The target is a YciI family protein from Amycolatopsis, possibly a single domain of it: MFIVLIDYTAPVEEVDYLLADHAKWLDRHFGAGEFLAAGRRAPHSGCVIVTRPMPQVKLEAVLAANPIVQRRLAQFRIIEFNATRTAPELRLVNEALVV

The starting binder is an antibody Fv: VH: EVQLQQSGPELVQPGASVKISCKTSGYTFTYQYFHWVKQSHGKSLEWIGGIYARNGDTSYKQSFKDKATLTVDKSSSTAYMELNSLTSEDSAVYYCATEYKNYWGQGTLVTVSA VL: DILLTQSPAILSVSPGERVSFSCRASQSVLAMLHWFQQRINGSPRLLIEYASVLESGIPSRFSGSGSGTDFTLTINSVESEDIADYYCQQILSDVPTFGSGTKLEIK

Computed backbone of the complex, before any changes:
Amino acid sequence: MFIVLIDYTAPVEEVDYLLADHAKWLDRHFGAGEFLAAGRRAPHSGCVIVTRPMPQVKLEAVLAANPIVQRRLAQFRIIEFNATRTAPELRLVNEALVV
Amino acid sequence: EVQLQQSGPELVQPGASVKISCKTSGYTFTYQYFHWVKQSHGKSLEWIGGIYARNGDTSYKQSFKDKATLTVDKSSSTAYMELNSLTSEDSAVYYCATEYKNYWGQGTLVTVSA
Amino acid sequence: DILLTQSPAILSVSPGERVSFSCRASQSVLAMLHWFQQRINGSPRLLIEYASVLESGIPSRFSGSGSGTDFTLTINSVESEDIADYYCQQILSDVPTFGSGTKLEIK
Repeated sequence: MFIVLIDYTAPVEEVDYLLADHAKWLDRHFGAGEFLAAGRRAPHSGCVIVTRPMPQVKLEAVLAANPIVQRRLAQFRIIEFNATRTAPELRLVNEALVV
Repeated sequence: EVQLQQSGPELVQPGASVKISCKTSGYTFTYQYFHWVKQSHGKSLEWIGGIYARNGDTSYKQSFKDKATLTVDKSSSTAYMELNSLTSEDSAVYYCATEYKNYWGQGTLVTVSA
Repeated sequence: DILLTQSPAILSVSPGERVSFSCRASQSVLAMLHWFQQRINGSPRLLIEYASVLESGIPSRFSGSGSGTDFTLTINSVESEDIADYYCQQILSDVPTFGSGTKLEIK
């Protein structure tokens, strides 16, 4: 699984013009079954995304196409981890269950 | 696994309408985004539009905006496309597909008799 | 709309040969490009997603490469079951578009 940290590198006012396009991008990748959760970072401007397991090259392609990242108004960091403990709702991504 | 079962072939007269169904099984319907694609005989694939099953939000290619209407019925786990004012240029195979893992229906042949 | 140009229209090869399919985009699509196989009387089947990621259940003889405007699908040793039409699709824009396709024939 991955945790993705999107950090805005521009004032929030400039990023706000792209939030509708960002939401469309999120909806696409939720619909594709790639994202599990996404939300705003507080207090700093940014986004956090929790993803399903996938090849990292795929995730990088997905993130590079983000409208805010494409405009160079954000950067992303990727944290990979093995989900060996999960709540029942996330059982399908629990690597200890050897799915 | 997801299976997409489309309605059967349609033979229709010019000016008529047709409604194609795409029934899903094996995955939660409300998380699905459905694409609709046209393939004319001997030609490539053309995206018509898509619909998000959760809220019914639609997106259309501009050339299909007045031709196609996409809907969903959550109670039957079925996506629909209605094509109106049919002409011979609308004769094609029409596919539904999911964004999730790119599952495709078997296609529905629509033949508009001239 | 982003135009995808596939060349050639027809590839004719012998069994066991290496074959490559070309897809060129009218503007950069980053790595947001998929490859599909369509056998006669069949539905499209996803082979490669995001230019290079092989789909589960697809034979390892298939591979994809490229980014930006130039993309390649490769079969390193063609088999008779590979007779089909092959399409590229870009998904970067709000309106996904497909290439015109390349037909693979086996001599």

HC and LC mark the antibody's heavy and light chains, each numbered sequentially, and residues without either label belong to the target. All structures and binding effects described here are computed predictions rather than measurements.

The site is largely helical. One stretch runs from Lys24 through Asp27 and Arg28 to Gly31 and Ala32, then turns into a loop carrying Gly33 and Glu34. Another offers Lys58, Ala61, Val62 and Ala65, with Gln70 nearby.

At the start, the heavy chain's CDR-H3 rests on residues 31 to 33, with HC Tyr100 making a backbone-to-backbone hydrogen bond to Gly31. The light chain covers the second stretch and also reaches Arg28, Glu34 and Lys24, the last through a salt bridge from LC Asp94.

## Candidate 1: LC p.Glu49Tyr

By the model's reckoning, LC p.Glu49Tyr binds far more weakly than the starting design, which remains the current lead. LC Glu49 is a framework residue that packs against Lys58 and forms a salt bridge with it, despite lying near the similarly charged Glu34. With tyrosine, the model cannot place the antibody reliably. Losing the charge pair and adding a bulky ring probably cost more than easing the repulsion could repay.

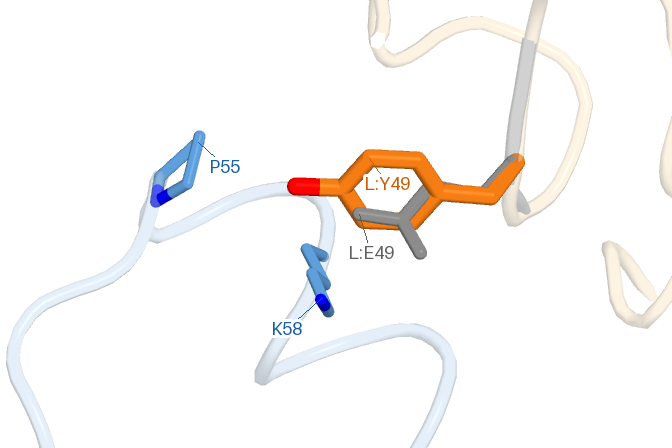
LC p.Glu49Tyr laid onto the earlier design's pose, with the old side chain in gray, the new one in orange, and target Pro55 and Lys58 in blue. These views use one predicted model apiece and draw its polar contacts as dashes; the text follows the consensus of the predictions, so the two can differ.

## Candidate 2: LC p.Ile91Val

Versus the current lead, LC p.Ile91Val is probably about as good a binder, and it is not kept. This CDR-L3 residue hydrogen bonds to Arg28 through its backbone, so trimming a carbon from the side chain leaves the bond intact.

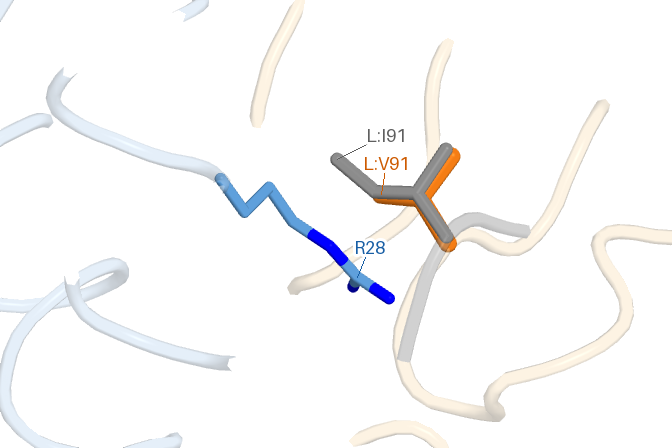
LC p.Ile91Val beside target Arg28.

## Candidate 3: LC p.Leu92Phe

The binder with LC p.Leu92Phe is predicted to underperform the current lead. LC Leu92, in CDR-L3, grazes Arg28, Ala65 and Gln70, whereas phenylalanine settles against Gln70 alone. The rigid ring may suit the space between these residues less well, though the contacts give no clear cause.

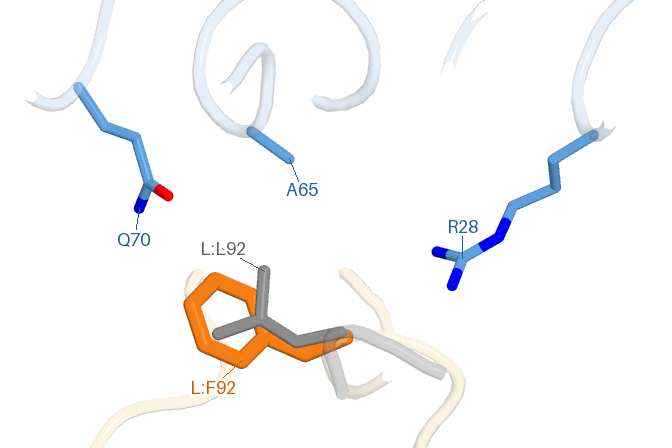
LC p.Leu92Phe with target Arg28, Ala65 and Gln70.

## Candidate 4: HC p.Ala53Pro

The model rates HC p.Ala53Pro about level with the current lead, so alanine stays. Neither residue keeps up any contact with the target from this CDR-H2 position, and the loop seems to tolerate proline's stiffer backbone.

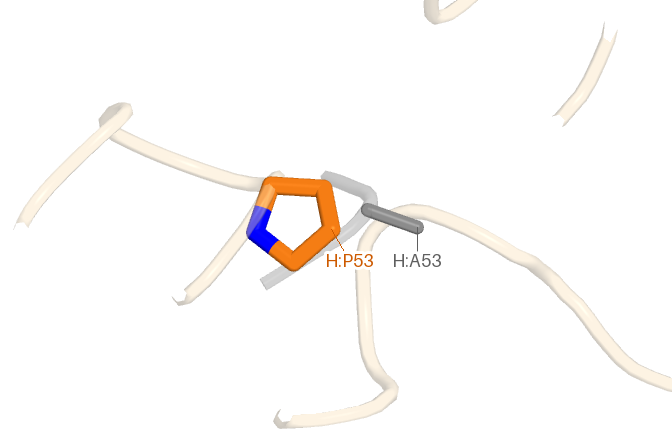
HC p.Ala53Pro, with no target residue close enough to draw.

## Candidate 5: LC p.Ile91Leu

Set against the current lead, LC p.Ile91Leu is probably an equally good binder. Leucine preserves the backbone hydrogen bond to Arg28 and adds some packing against it. That brings no evident benefit, and isoleucine stays.

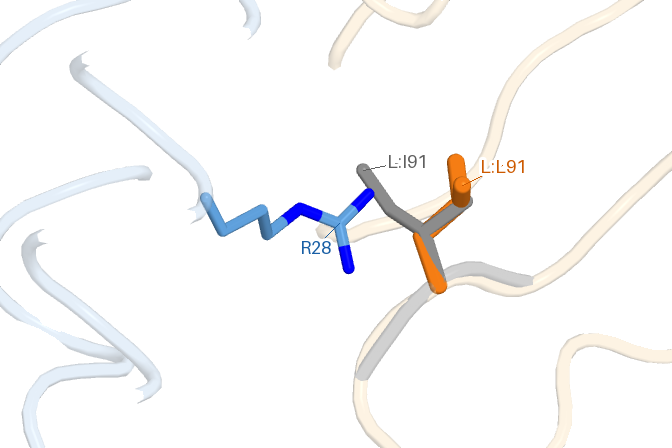
LC p.Ile91Leu next to target Arg28.

## Candidate 6: HC p.Tyr31Leu

The binder with HC p.Tyr31Leu is expected to roughly match the current lead, which stands. In CDR-H1, the tyrosine only brushes Gly31, and leucine makes similarly faint contact with Phe30 and Gly31. Elsewhere, LC Ser93 gains a backbone hydrogen bond to Arg28, to no clear effect. The aromatic ring appears dispensable here.

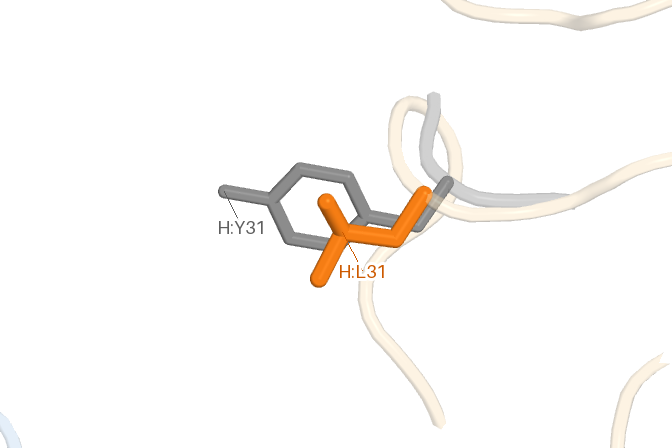
HC p.Tyr31Leu, with no target residue near enough to show.

## Candidate 7: LC p.Tyr50Trp

By the model's reckoning, LC p.Tyr50Trp is a much weaker binder than the current lead. LC Tyr50, in CDR-L2, does double duty, hydrogen bonding to Glu34 while lying against Lys58, Ala61 and Val62. With tryptophan, no trustworthy binding arrangement emerges. The larger ring lacks the hydroxyl and probably cannot fill the same space while reaching Glu34.

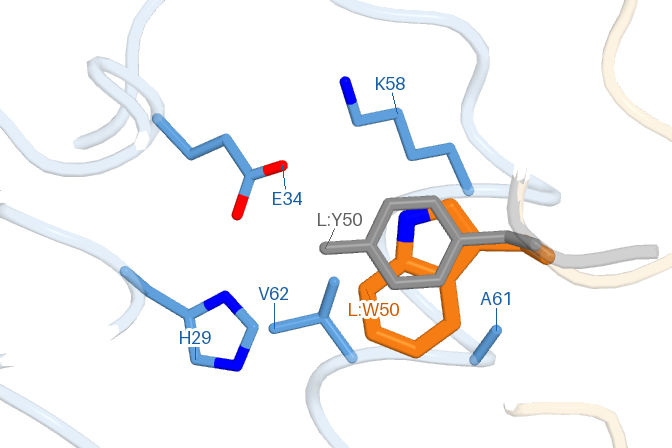
LC p.Tyr50Trp laid onto the earlier design's pose, among target His29, Glu34, Lys58, Ala61 and Val62.

## Candidate 8: LC p.Ser93Thr

Versus the current lead, LC p.Ser93Thr probably binds about equally well, and it is set aside. Serine and threonine both just skim Arg28 from CDR-L3, so the added methyl group seems to have little to work with.

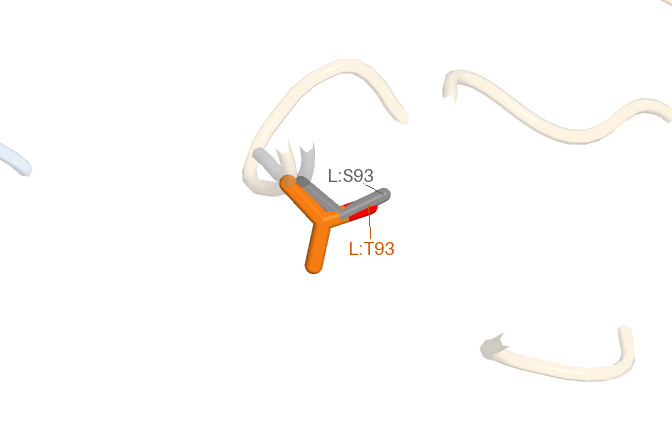
LC p.Ser93Thr, with no target residue within drawing range.

## Candidate 9: LC p.Leu30Ala

The binder with LC p.Leu30Ala is predicted to fall far short of the current lead. LC Leu30 reaches from CDR-L1 to lie against Ala65 and Gln70, and without it the model finds no dependable placement. Alanine is likely too short to cover this patch, where the small Ala65 leaves the binder to supply the bulk.

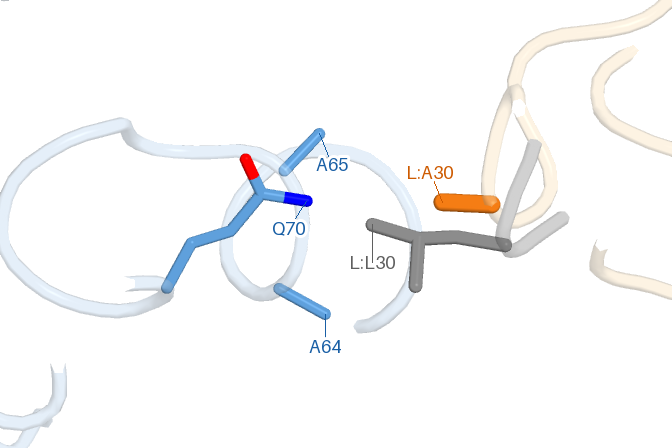
LC p.Leu30Ala facing target Ala64, Ala65 and Gln70.

## Candidate 10: LC p.Leu30Ile

In the model, LC p.Leu30Ile binds more weakly than the current lead, though the drop is smaller than with alanine. Isoleucine still meets Ala65 and Gln70 and adds Ala64. Since it is the same size as leucine, shape presumably matters too: branching next to the backbone may make for a less comfortable fit.

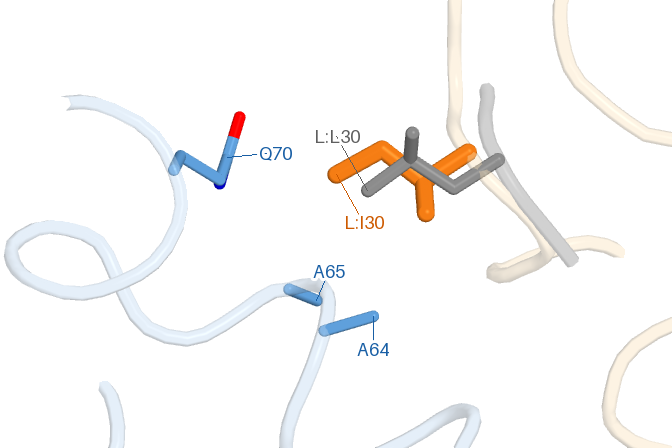
LC p.Leu30Ile with target Ala64, Ala65 and Gln70.

## Candidate 11: LC p.Ile91Asp

Compared with the current lead, LC p.Ile91Asp is probably the weaker binder. Aspartate keeps the backbone bond to Arg28 and adds packing and a salt bridge. However, LC Tyr50 loses its hydrogen bond to Glu34, and LC Glu49 no longer sits near that residue. The shift, or the cost of shedding water from a charged group, may outweigh the new bridge. The aliphatic residues tried here all fare better.

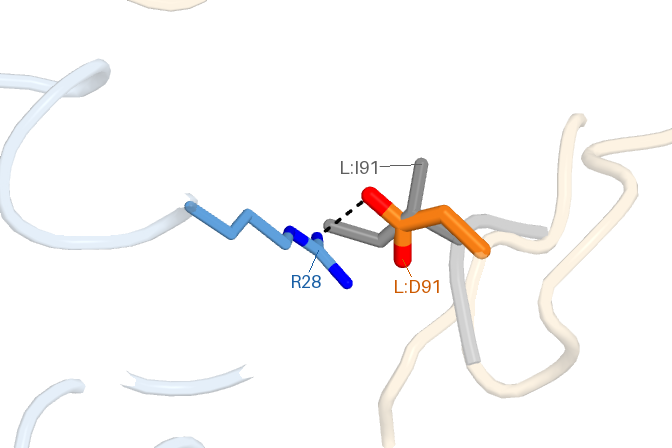
LC p.Ile91Asp alongside target Arg28.

## Candidate 12: HC p.Glu99Met

The binder with HC p.Glu99Met is predicted to outbind the current lead and takes its place. HC Glu99, in CDR-H3, lay against Gly31 and Ala32, neither of which can pair with its charge. Methionine packs against Ala32 and Arg28, and a flexible nonpolar chain plausibly suits the alanine methyl and the arginine's hydrocarbon stem better. Elsewhere, LC Tyr50 gains packing with Glu34, and LC Ser93 a backbone hydrogen bond to Arg28.

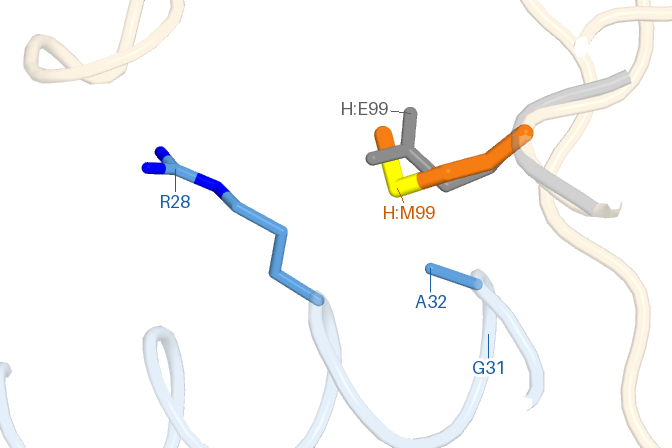
HC p.Glu99Met with target Arg28, Gly31 and Ala32.

## Candidate 13: LC p.Ser93Glu

By the model's reckoning, LC p.Ser93Glu is about as good as the current lead, so serine stays. Glutamate gives up the newly formed backbone bond and only grazes Arg28, making no salt bridge. As with threonine, the choice of side chain here seems to matter little.

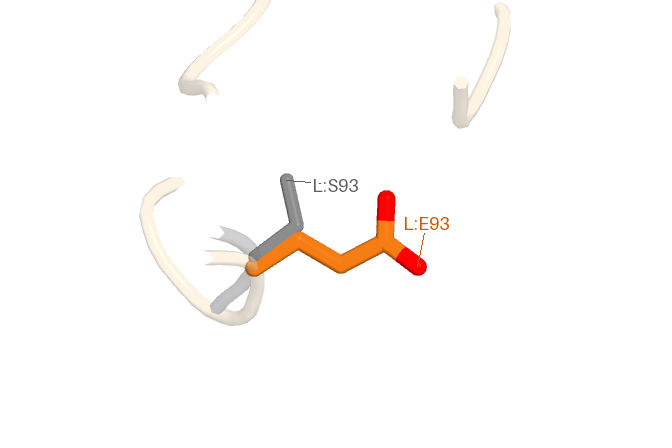
LC p.Ser93Glu, with no target residue close enough to appear.

## Candidate 14: LC p.Met32Tyr

Versus the current lead, LC p.Met32Tyr is probably a far weaker binder. LC Met32, in CDR-L1, simply rests on Ala65. Tyrosine packs against His29, Val62 and Ala65 and hydrogen bonds to Trp25, His29 and the Val62 backbone, while LC Tyr50 loses its packing with Glu34. These richer contacts do not explain the drop, although wedging a ring between the target's helices could carry a cost in strain.

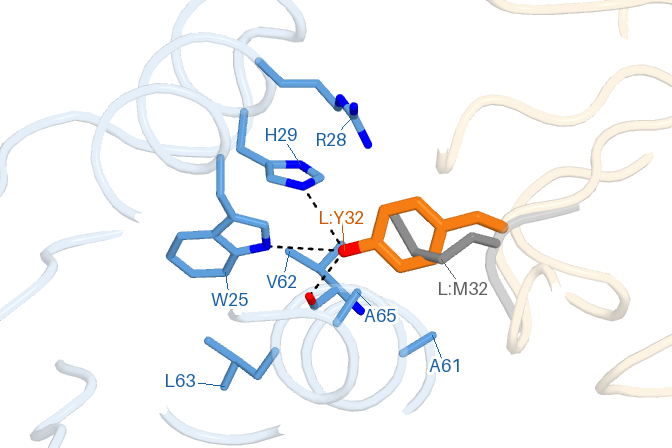
LC p.Met32Tyr among target Trp25, Arg28, His29, Ala61, Val62, Leu63 and Ala65.

## Candidate 15: HC p.Tyr31Glu

The binder with HC p.Tyr31Glu is expected to outbind the current lead and replaces it, carrying HC Met99 along. Glutamate makes only glancing contact with Phe30 and Gly31, as leucine did without benefit in the starting design. Elsewhere, HC Tyr52 now packs against Asp27, while LC Tyr50 loses its packing with Glu34 and LC Ile91 and LC Ser93 lose their backbone bonds to Arg28. The antibody may be sitting a little differently, but the contacts leave the gain unexplained.

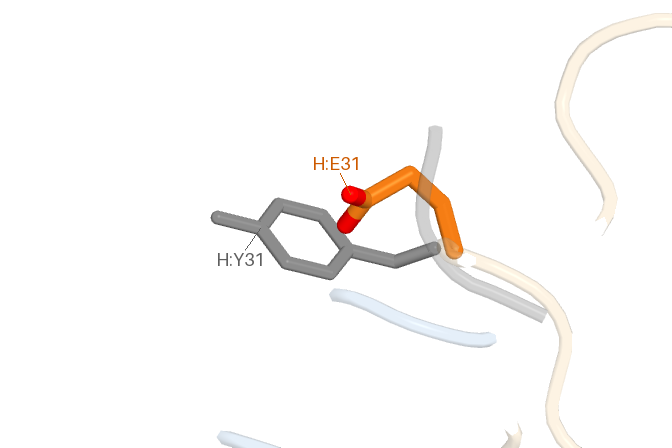
HC p.Tyr31Glu, with no target residue near enough to draw.

## Candidate 16: LC p.Pro96Tyr

The model makes LC p.Pro96Tyr a stronger binder than the current lead, and the swap joins HC Glu31 and HC Met99. Proline had no lasting contact from this CDR-L3 position, whereas tyrosine packs against Arg28. Aromatic rings are good partners for arginine's flat, charged tip. Hydrogen bonds also appear from HC Tyr33 and HC Ser59 to Arg28, and from HC Asn55 to Asp27, suggesting that the ring helps seat both chains around this helix.

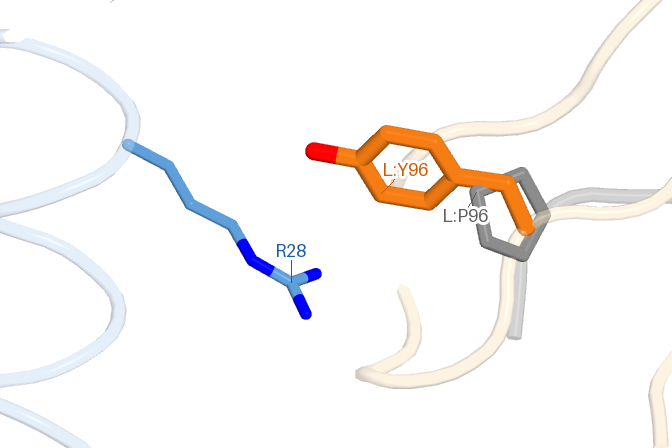
LC p.Pro96Tyr against target Arg28.

## Candidate 17: HC p.Tyr27Trp

Against the current lead, HC p.Tyr27Trp is probably an equally good binder, and it is not adopted. The CDR-H1 tyrosine barely reaches Arg52, and tryptophan holds no steady contact at all. So peripheral a touch apparently contributes little.

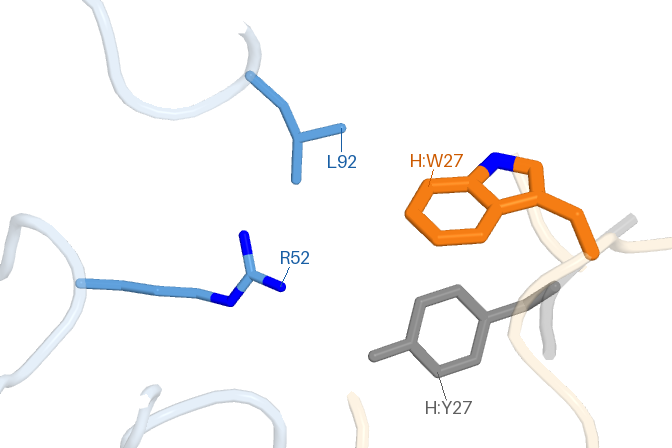
HC p.Tyr27Trp with target Arg52 and Leu92.

## Candidate 18: HC p.Tyr52Phe

The binder with HC p.Tyr52Phe is predicted to roughly match the current lead, so tyrosine stays. Both rings pack against Asp27 from CDR-H2, and phenylalanine also meets Gly31. The hydroxyl seems unnecessary here.

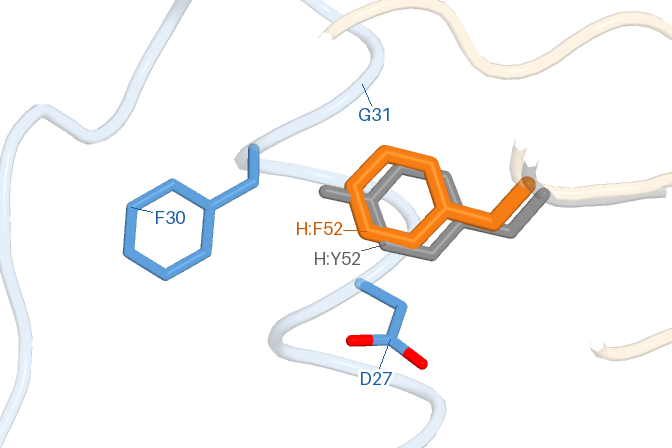
HC p.Tyr52Phe near target Asp27, Phe30 and Gly31.

## The final design

The best design overall is candidate 16, which combines HC p.Tyr31Glu + p.Glu99Met with LC p.Pro96Tyr. It is predicted to bind far better than the start, with a confidently modelled interface.

Its sequence is: VH: EVQLQQSGPELVQPGASVKISCKTSGYTFTEQYFHWVKQSHGKSLEWIGGIYARNGDTSYKQSFKDKATLTVDKSSSTAYMELNSLTSEDSAVYYCATMYKNYWGQGTLVTVSA VL: DILLTQSPAILSVSPGERVSFSCRASQSVLAMLHWFQQRINGSPRLLIEYASVLESGIPSRFSGSGSGTDFTLTINSVESEDIADYYCQQILSDVYTFGSGTKLEIK

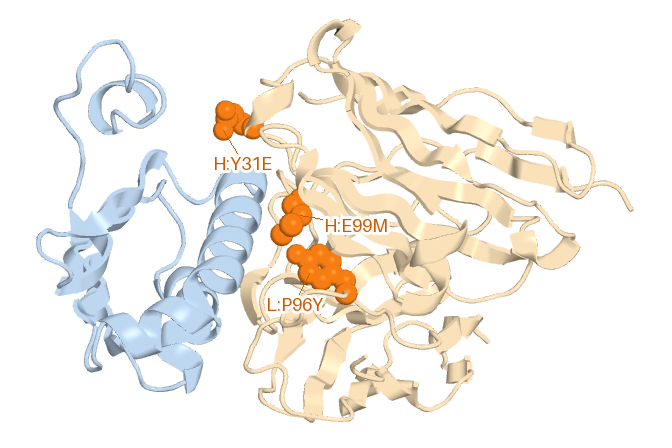
The whole final complex, with the target in pale blue, the binder in pale orange and the side chains that differ from the start as orange spheres.

## What this target wants

The predictions favor surrounding Arg28 with uncharged side chains: methionine at HC 99 and tyrosine at LC 96 for packing, with hydrogen bonds from HC Tyr33 and HC Ser59. Nearby, HC Asn55 bonds to Asp27, LC Asp94 pairs with Lys24 and HC Tyr100 holds the Gly31 backbone, though none of these bonding partners was itself swapped. Glutamate is favored at HC 31, for unclear reasons.

On the other stretch, the predictions favor the original fit: an acid at LC 49 for Lys58, tyrosine at LC 50 to span Glu34 and the helix, and leucine at LC 30 and methionine at LC 32 over Ala65. Among the residues tried, there is latitude at HC 27, 52 and 53 and at LC 93, and LC 91 accepts several aliphatic side chains.

The predictions argue against new or larger rings at LC 32, 49, 50 and 92, a shorter or differently branched residue at LC 30, and aspartate at LC 91. They also caution against judging a swap by the contacts it adds, since even a new salt bridge or extra hydrogen bonds can come with weaker predicted binding.